Interviewer: The binder covers an exposed strand of the target, a DUF1273 family protein from a Clostridiales bacterium, along with the loops and helices beside it.

The target sequence is: MTNINQAEFFQRHLNVCFSGHRPNKLPDAGDLSQPAMNAVYHDLLIMIDNAVTEGKSNFIHGMMSGFDIIAAEAVLEIKKKHPHIRLISVLPFIENFLMTKEWYGDWARRATEVYKESDCRVCLAKSYYPQVYYDRNNWMIEHSSLLICYESSGRGGTAYTVKRAQKNGVPVINLALHRDKLTGAKRFLS

The starting 64-residue minibinder is: DEVTIFIDLSKKKAGEIKKIVEKLEEIIEEFKKKKIEIEIFIRTKGDVWHVVTNSEELLKLLDN

The predicted pose of the binder on its target:
């Protein structure tokens, strides 16, 4: 009983991860009461439900304001119908993470609720270091078989994560694409 | 009224891990009785910190 491991996390084929923009690059600044963001949220619910139907059971998000929180909330909504699925929160670091300027307005409260409702919570590091956000994103891709993202700019952390997924042969569903592409179960491979 | 504990098991031997886990179970039960919230951050061989807040989570981490 001395071998501590996380076998559930290391079964990549069961794992979906999320990556997406902070609020300022989301439709309607991530406001779910507004039409554009609400449409993205409903597409997200559809893609999560499809992934569950295809056998995915673990849903991994990076605990950043914006898309990461919205995706976690969508997983919790789907979990009401599929209680076997798990929400997994992966923080870049422990010390003072929830006290940073990342968390303003409603995002702080929602992040706290998502954190408490997560089935599993892990952190890449005890304290901040310059590459910790990239290391967290790489960890998520390495442990996943599907990336569901919102990437519309072609640059920044989310674009980097999409490129990592492509290089590692992890299929990508990008919710920033035209809606008819989402219904075709297309993968973003290039 | 929250307590945070950091435990790095990544370089500990089996006997040391067993003793630490037994102590953690005692601490978790004691804080539950006092209704004090506790977060235990446990680092394992995977180089990540796992969050443990109750005995069920500790046992799941150990049973794999």
């Amino acid at each position: 009983m001395t071998n501590i491991n996380q076998a559930e996390f290391f079964q990549r084929h069961l794992n979906v991860c999320f990556s997406g923009h902070r609020p300022n690059k989301l439709p309607d600044a991530g406001d779910l009461s507004q039409p554009a963001m609400n449409a993205v949220y409903h597409d997200l619910l559809i893609m999560i439900d499809n992934a569950v139907t295809e056998g995915k059971s673990n849903f991994i998000h990076g605990m950043m304001s914006g898309f990461d929180i919205i995706a976690a909330e969508a997983v919790l909504e789907i979990k009401k119908k599929h209680p076997h699925i798990r929400l997994i929160s992966v923080l870049p670091f422990i010390e003072n993470f929830l006290m940073t300027k990342e968390w303003y307005g409603d995002w702080a409260r929602r992040a706290t609720e998502v954190y408490k409702e997560s089935d599993c919570r892990v952190c890449l590091a005890k304290s901040y270091y310059p590459q910790v956000y990239y290391d967290r994103n790489n960890w998520m891709i390495e442990h996943s078989s599907l990336l569901i993202c919102y990437e519309s700019s072609g640059r920044g952390g989310t674009a980097y994560t999409v490129k990592r997924a492509q290089k590692n042969g992890v299929p990508v569903i990008n919710l920033a694409l035209h809606r008819d592409k989402l219904t075709g179960a297309k993968r973003f491979l290039s | 009224d929250e307590v945070t504990i950091f435990i790095d098991l990544s370089k500990k031997k089996a006997g040391e891990i067993k003793k630490i886990v037994e102590k953690l179970e005692e601490i978790i039960e004691e804080f539950k009785k006092k209704k004090i919230e506790i977060e235990i951050f446990i680092r394992t061989k995977g180089d990540v910190w796992h969050v443990v807040t109750n005995s069920e989570e500790l046992l799941k981490l150990l049973d794999n």

How do they meet?

Designer: All structures and outcomes here are computed predictions, not measurements. The binder's third strand pairs with the target's, with backbone hydrogen bonds from Trp49 to target Cys123 and from Val51 to target Arg121. Each round edits the template, meaning the best binder so far.

Interviewer: Is Glu39→Arg likely to harm binding?

Designer: Yes, likely harmful. Glu39, on the second strand, lies against target Tyr115 and hydrogen-bonds to it. With arginine, the binder cannot be placed reliably, perhaps because a longer, positive side chain cannot accept that bond.

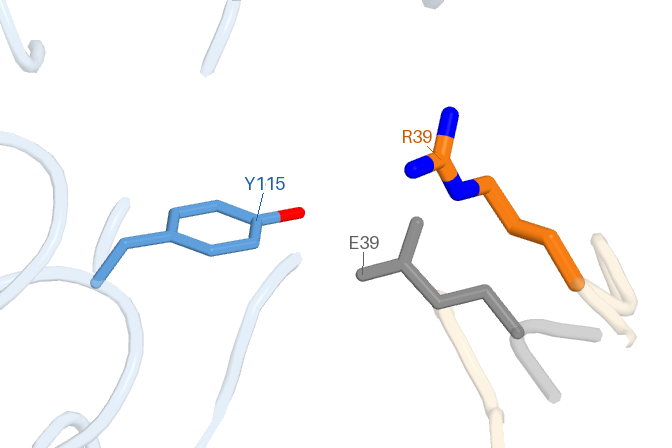
Glu39→Arg beside target Tyr115, with the old side chain gray, the new one orange and target residues blue. Only one of the repeated predictions is pictured each time, with dashes for its possible hydrogen bonds; the text follows the consensus of the predictions, so the two can differ.

Interviewer: Does Asp47→Lys/Asn64→Met lose or gain affinity?

Designer: Neither, as modelled, so the template stays. Either residue at 47 only grazes target Leu124, and the binder's terminal position 64 finds no lasting partner. Binder His50 picks up target Phe9, without evident benefit.

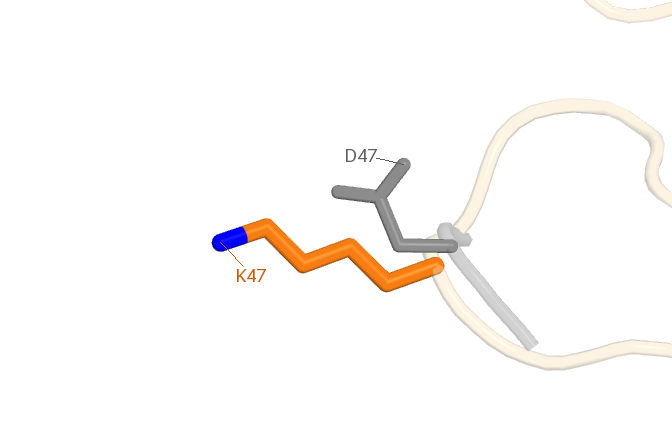
Asp47→Lys, with no target residue near enough to draw.

Interviewer: Would Val48→Arg make a stronger or weaker binder?

Designer: Much weaker, by prediction. Val48, on the pairing strand, nestles against target Val122, Leu124 and Trp139. Arginine leaves no dependable arrangement, probably because this hydrophobic patch accommodates a charge poorly.

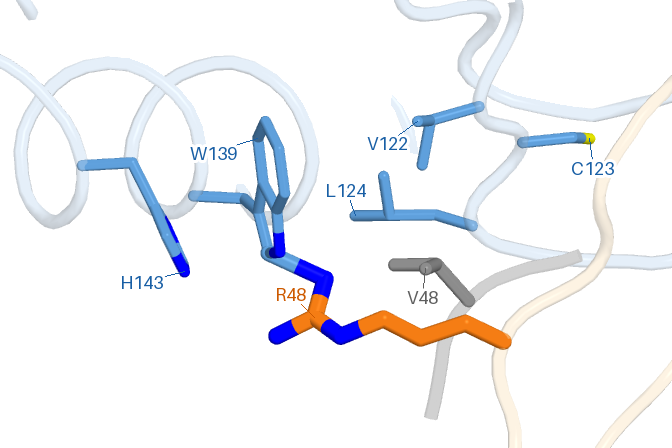
Val48→Arg among target Val122, Leu124 and Trp139.

Interviewer: Does Asn64→Lys bring stronger binding than the template's?

Designer: No, predicted binding is comparable, and the edit is dropped. Neither residue engages the target consistently. Binder Leu9 gains contact with target Ile4, and binder Leu61 a backbone hydrogen bond with target Asn5, to no net advantage.

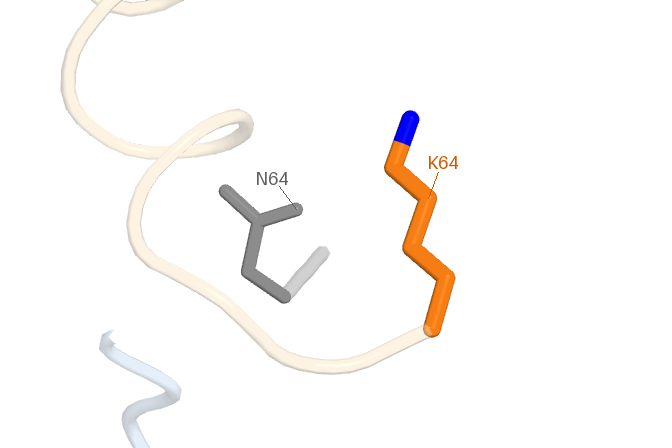
Asn64→Lys, with the old binder overlaid on the new pose and no target residue nearby.

Interviewer: True or false: Glu57→Arg/Leu62→Phe binds about as well as the template?

Designer: False; it is predicted to bind worse. In the template's second helix, Glu57 forms a salt bridge with target Arg121, and Leu62 brushes target Met1. The variant's placement is uncertain. Repulsion between arginines is plausible, but the phenylalanine may contribute.

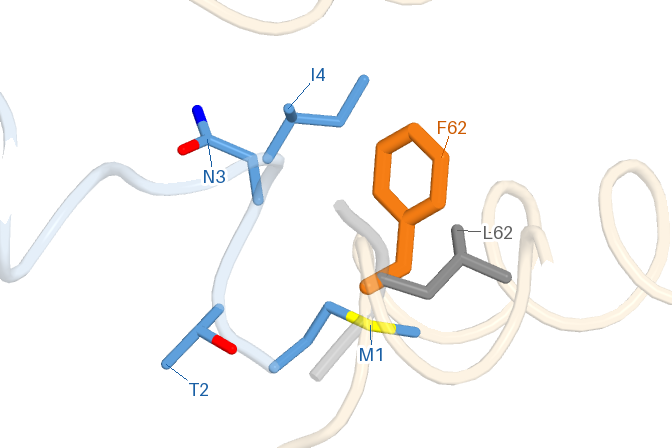
Leu62→Phe near target Met1, Thr2, Asn3 and Ile4.

Interviewer: Is Val51→Ala likely to be harmful?

Designer: No, likely beneficial, and it becomes the template. Alanine keeps both the backbone bond and the packing with target Arg121, while binder Trp49 loses contact with target Ile94. A smaller side chain may let the strands settle together, though the contacts don't explain the gain.

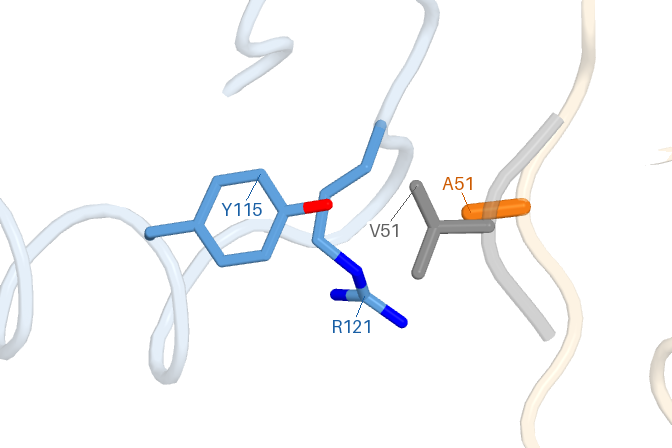
Val51→Ala beside target Tyr115 and Arg121.

Interviewer: Does His50→Tyr/Lys60→Arg lose or gain affinity?

Designer: It gains predicted affinity, and both edits carry forward. His50, on the pairing strand, touches target Ile4 and Val122; tyrosine reaches Phe9, Cys120 and Val122. On the second helix, Arg60 meets target Met1 and Asn3, where lysine has no regular partner. The larger ring may cover its nonpolar patch better, but either edit could be responsible.

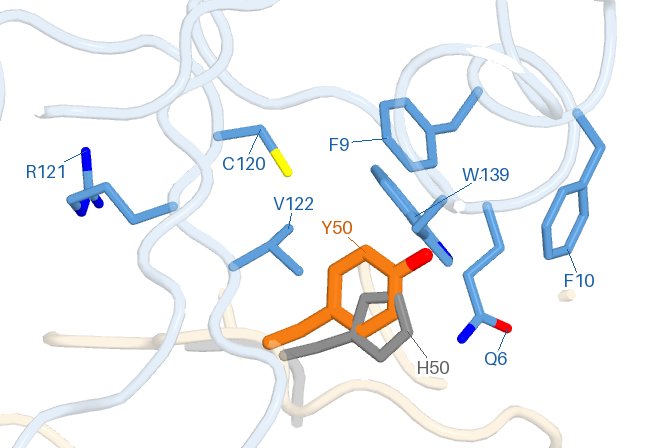
His50→Tyr among target Phe9, Phe10, Cys120 and Val122.

Interviewer: With Phe6→Arg/Val48→Ala, would you call the binder stronger or weaker?

Designer: Weaker, as computed. Phe6, on the first strand, rests against target Ile94 and Lys126. Arginine keeps Lys126 and trades Ile94 for a salt bridge with target Glu95. Ala48 only skims the patch where valine meets target Leu124 and Trp139. Binder Trp49 gains target Ile94 and Ala125, while Ala51 loses its packing against target Arg121. Lost hydrophobic contact at either edited site could explain the decline.

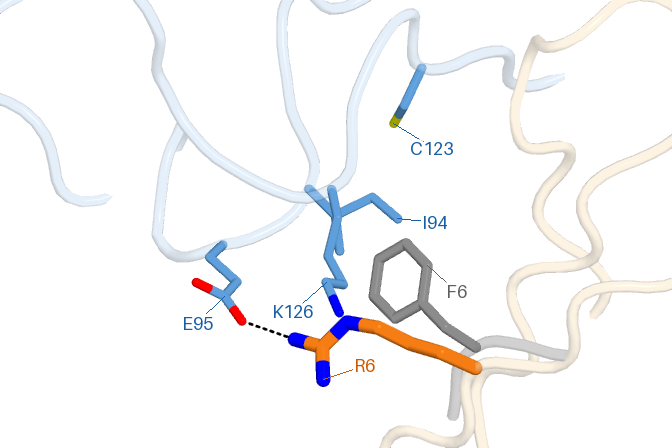
Phe6→Arg beside target Ile94, Glu95 and Lys126.

Interviewer: Does Arg60→Ile/Leu61→Arg strengthen binding?

Designer: No, modelled binding weakens. Binder position 60 exchanges target Met1 and Asn3 for Ile4, and position 61 makes only glancing contact either way. Binder Trp49 gains target Ala125, but Glu57 loses its salt bridge to target Arg121, which may be the cost of changing this helix.

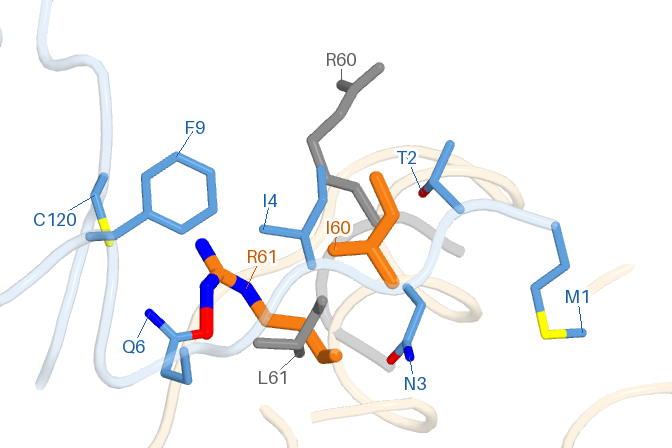
Arg60→Ile/Leu61→Arg near target Met1, Asn3, Ile4, Gln6 and Phe9.

Interviewer: True or false: Gly46→Asp and the template bind about equally?

Designer: False; the variant is predicted to bind better and becomes the template. Neither residue, in the loop before the pairing strand, holds onto the target here. Binder Trp49 gains target Ile94 and Ala125, while Val48 loses target Trp139. Replacing flexible glycine might steady the loop, but that is conjecture.

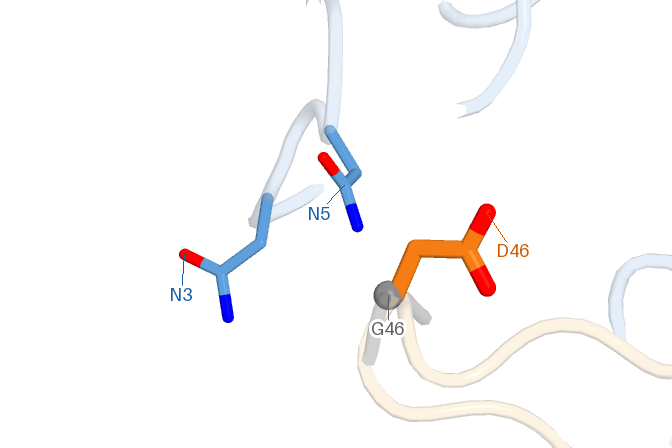
Gly46→Asp near target Asn3 and Asn5.

Interviewer: Is Glu2→Leu likely to hurt?

Designer: No, likely neutral, and it isn't kept. This first-strand position stays out of the interface whether charged or hydrophobic.

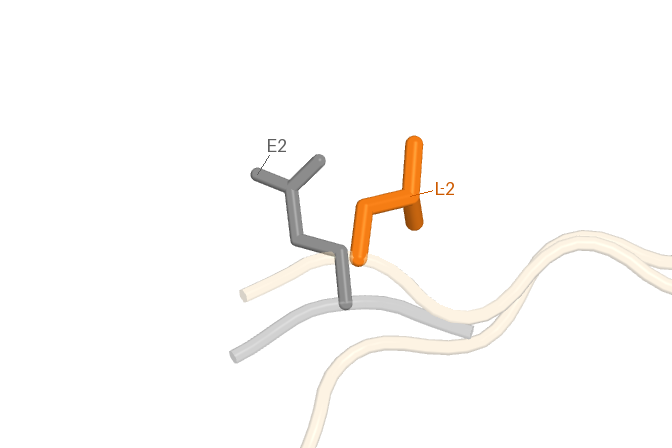
Glu2→Leu, with no target residue in drawing range.

Interviewer: Does Ala14→Glu/Lys23→Ile gain or lose affinity?

Designer: Neither is predicted, so the template stands. Both positions lie on the binder's first helix and have no lasting target partner before or after.

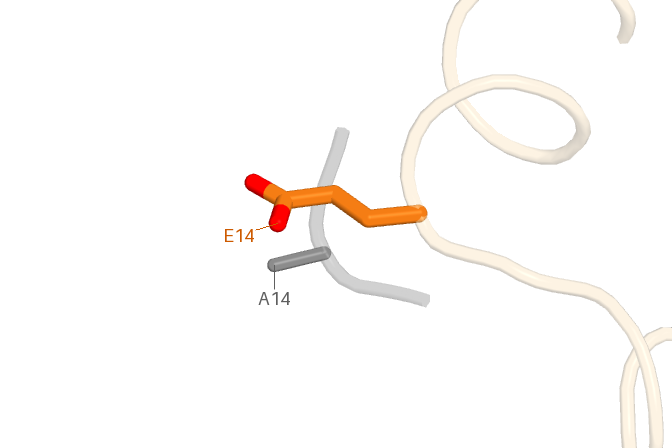
Ala14→Glu, with no target residue close enough to show.

Interviewer: Would Glu39→Asp/Arg60→Asn be stronger or weaker?

Designer: Weaker, by prediction. Aspartate keeps the charge but loses the hydrogen bond and packing with target Tyr115, presumably because it is one carbon shorter. Arg60, which in this template bonds to the backbone of target Asp119, gives way to an asparagine bonded to target Asn3. Reach may matter at both sites, though their effects aren't separated.

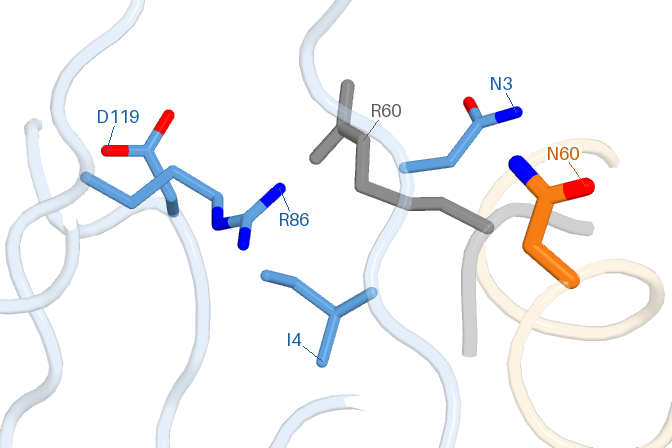
Arg60→Asn near target Asn3, Ile4 and Asp119.

Interviewer: Does Ala14→Glu/Asp63→Gly bring stronger binding?

Designer: Yes, stronger binding is predicted, and both edits join the template. Neither site engages the target directly, but binder Tyr50 gains a hydrogen bond to target Gln6, and Arg60 settles against target Phe9. Glu14 also appears in a neutral pair, which hints that the glycine in the tail matters, without isolating it.

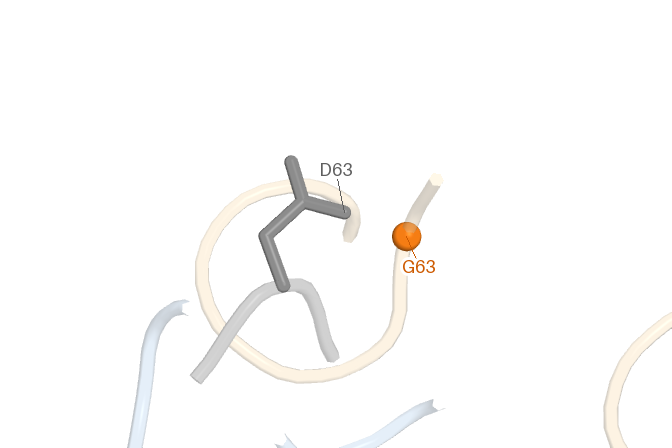
Asp63→Gly, with the old binder overlaid on the new pose and no target residue nearby.

Interviewer: True or false: Tyr50→Val/Glu57→Trp binds about as well as the template?

Designer: False; predicted binding is far worse. Tyr50 contacts target Gln6, Phe10, Cys120 and Val122, whereas valine keeps only Phe10. Trp57 lies against target Phe9 and Asp119, giving up the salt bridge to Arg121. The binder shifts: its Glu39 now pairs with target Arg121, Trp49 leaves target Ile94, and Arg60 leaves target Phe9 and Asp119. Either edit could drive this.

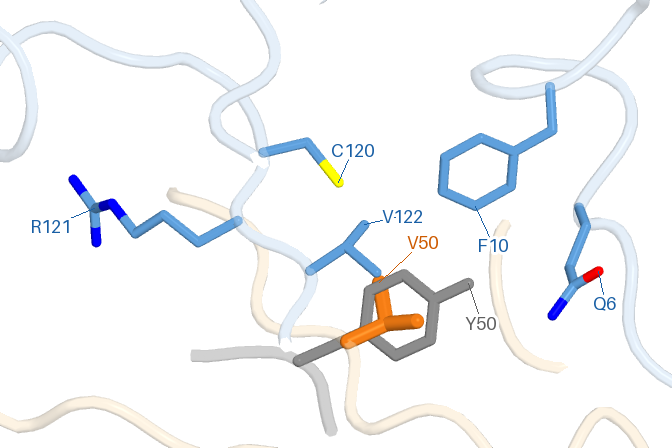
Tyr50→Val among target Gln6, Phe10, Cys120 and Val122.

Interviewer: Is Val48→Glu likely to harm binding?

Designer: Yes, likely very harmful. Glutamate hydrogen-bonds to target Asn5 and Trp139 but gives up valine's packing with Val122 and Leu124. Given the arginine result, this patch seems to disfavor either charge.

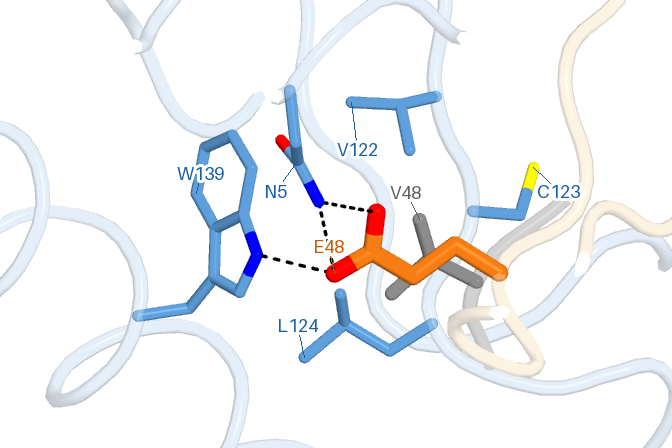
Val48→Glu beside target Asn5, Val122, Leu124 and Trp139.

Interviewer: Does Ile17→Tyr/Tyr50→Ser lose or gain affinity?

Designer: It loses a great deal of predicted affinity. Serine only brushes the target, lacking tyrosine's packing and its bond to target Gln6. The binder shifts, and although Val48 regains target Trp139, Trp49 loses target Ile94 and Arg60 its bond to target Asp119. Position 17, on the first helix, stays outside the interface, so the missing ring is the likelier cause, though an effect on the binder's fold remains possible.

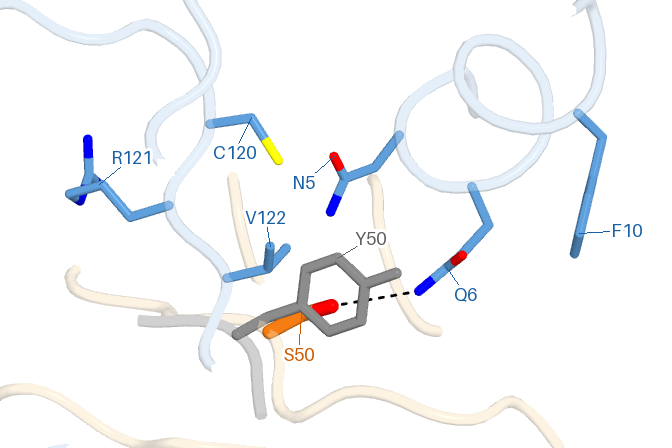
Tyr50→Ser among target Gln6, Phe10, Cys120 and Val122.

Interviewer: Which design is best overall?

Designer: The one carrying Ala14→Glu/Gly46→Asp/His50→Tyr/Val51→Ala/Lys60→Arg/Asp63→Gly. It is predicted to bind far better than the start, with a confidently modelled interface in which binder Asp46 also hydrogen-bonds to target Gln6.

Its sequence is: DEVTIFIDLSKKKEGEIKKIVEKLEEIIEEFKKKKIEIEIFIRTKDDVWYAVTNSEELLRLLGN

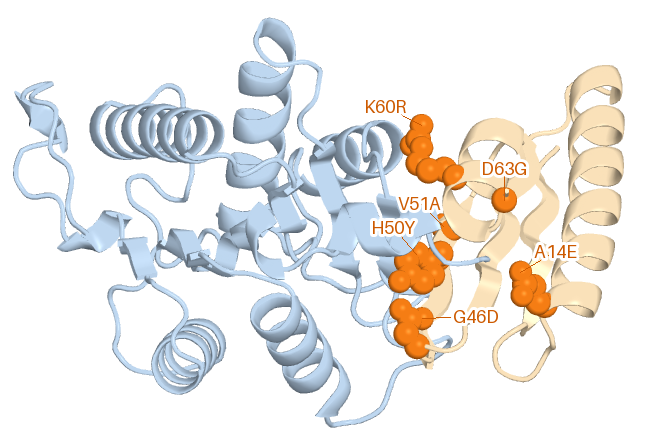
The final complex, with the target pale blue, the binder pale orange and side chains that differ from the start as orange spheres.

Interviewer: What does this target want from a binder?

Designer: The predictions favor a strand paired with the backbone of target Arg121 and Cys123. Along it, they favor hydrophobic valine at 48 against target Val122 and Leu124, tyrosine at 50 to cover target Phe10, Cys120 and Val122 while bonding to Gln6, and small alanine at 51. Binder Phe6, Phe41 and Trp49 gather aromatic rings around target Ile94, though none is edited alone.

Around that core, they favor long polar side chains: Glu39 for target Tyr115, Glu57 for target Arg121 and Arg60 for the backbone of target Asp119, the latter two judged only from paired edits. Aspartate is preferred to glycine at binder position 46.

They disfavor a charge at 48, arginine at 39 and, on paired evidence, a small residue at 50 or loss of the acid at 57. In these variants, new polar bonds do not appear to make up for lost hydrophobic packing.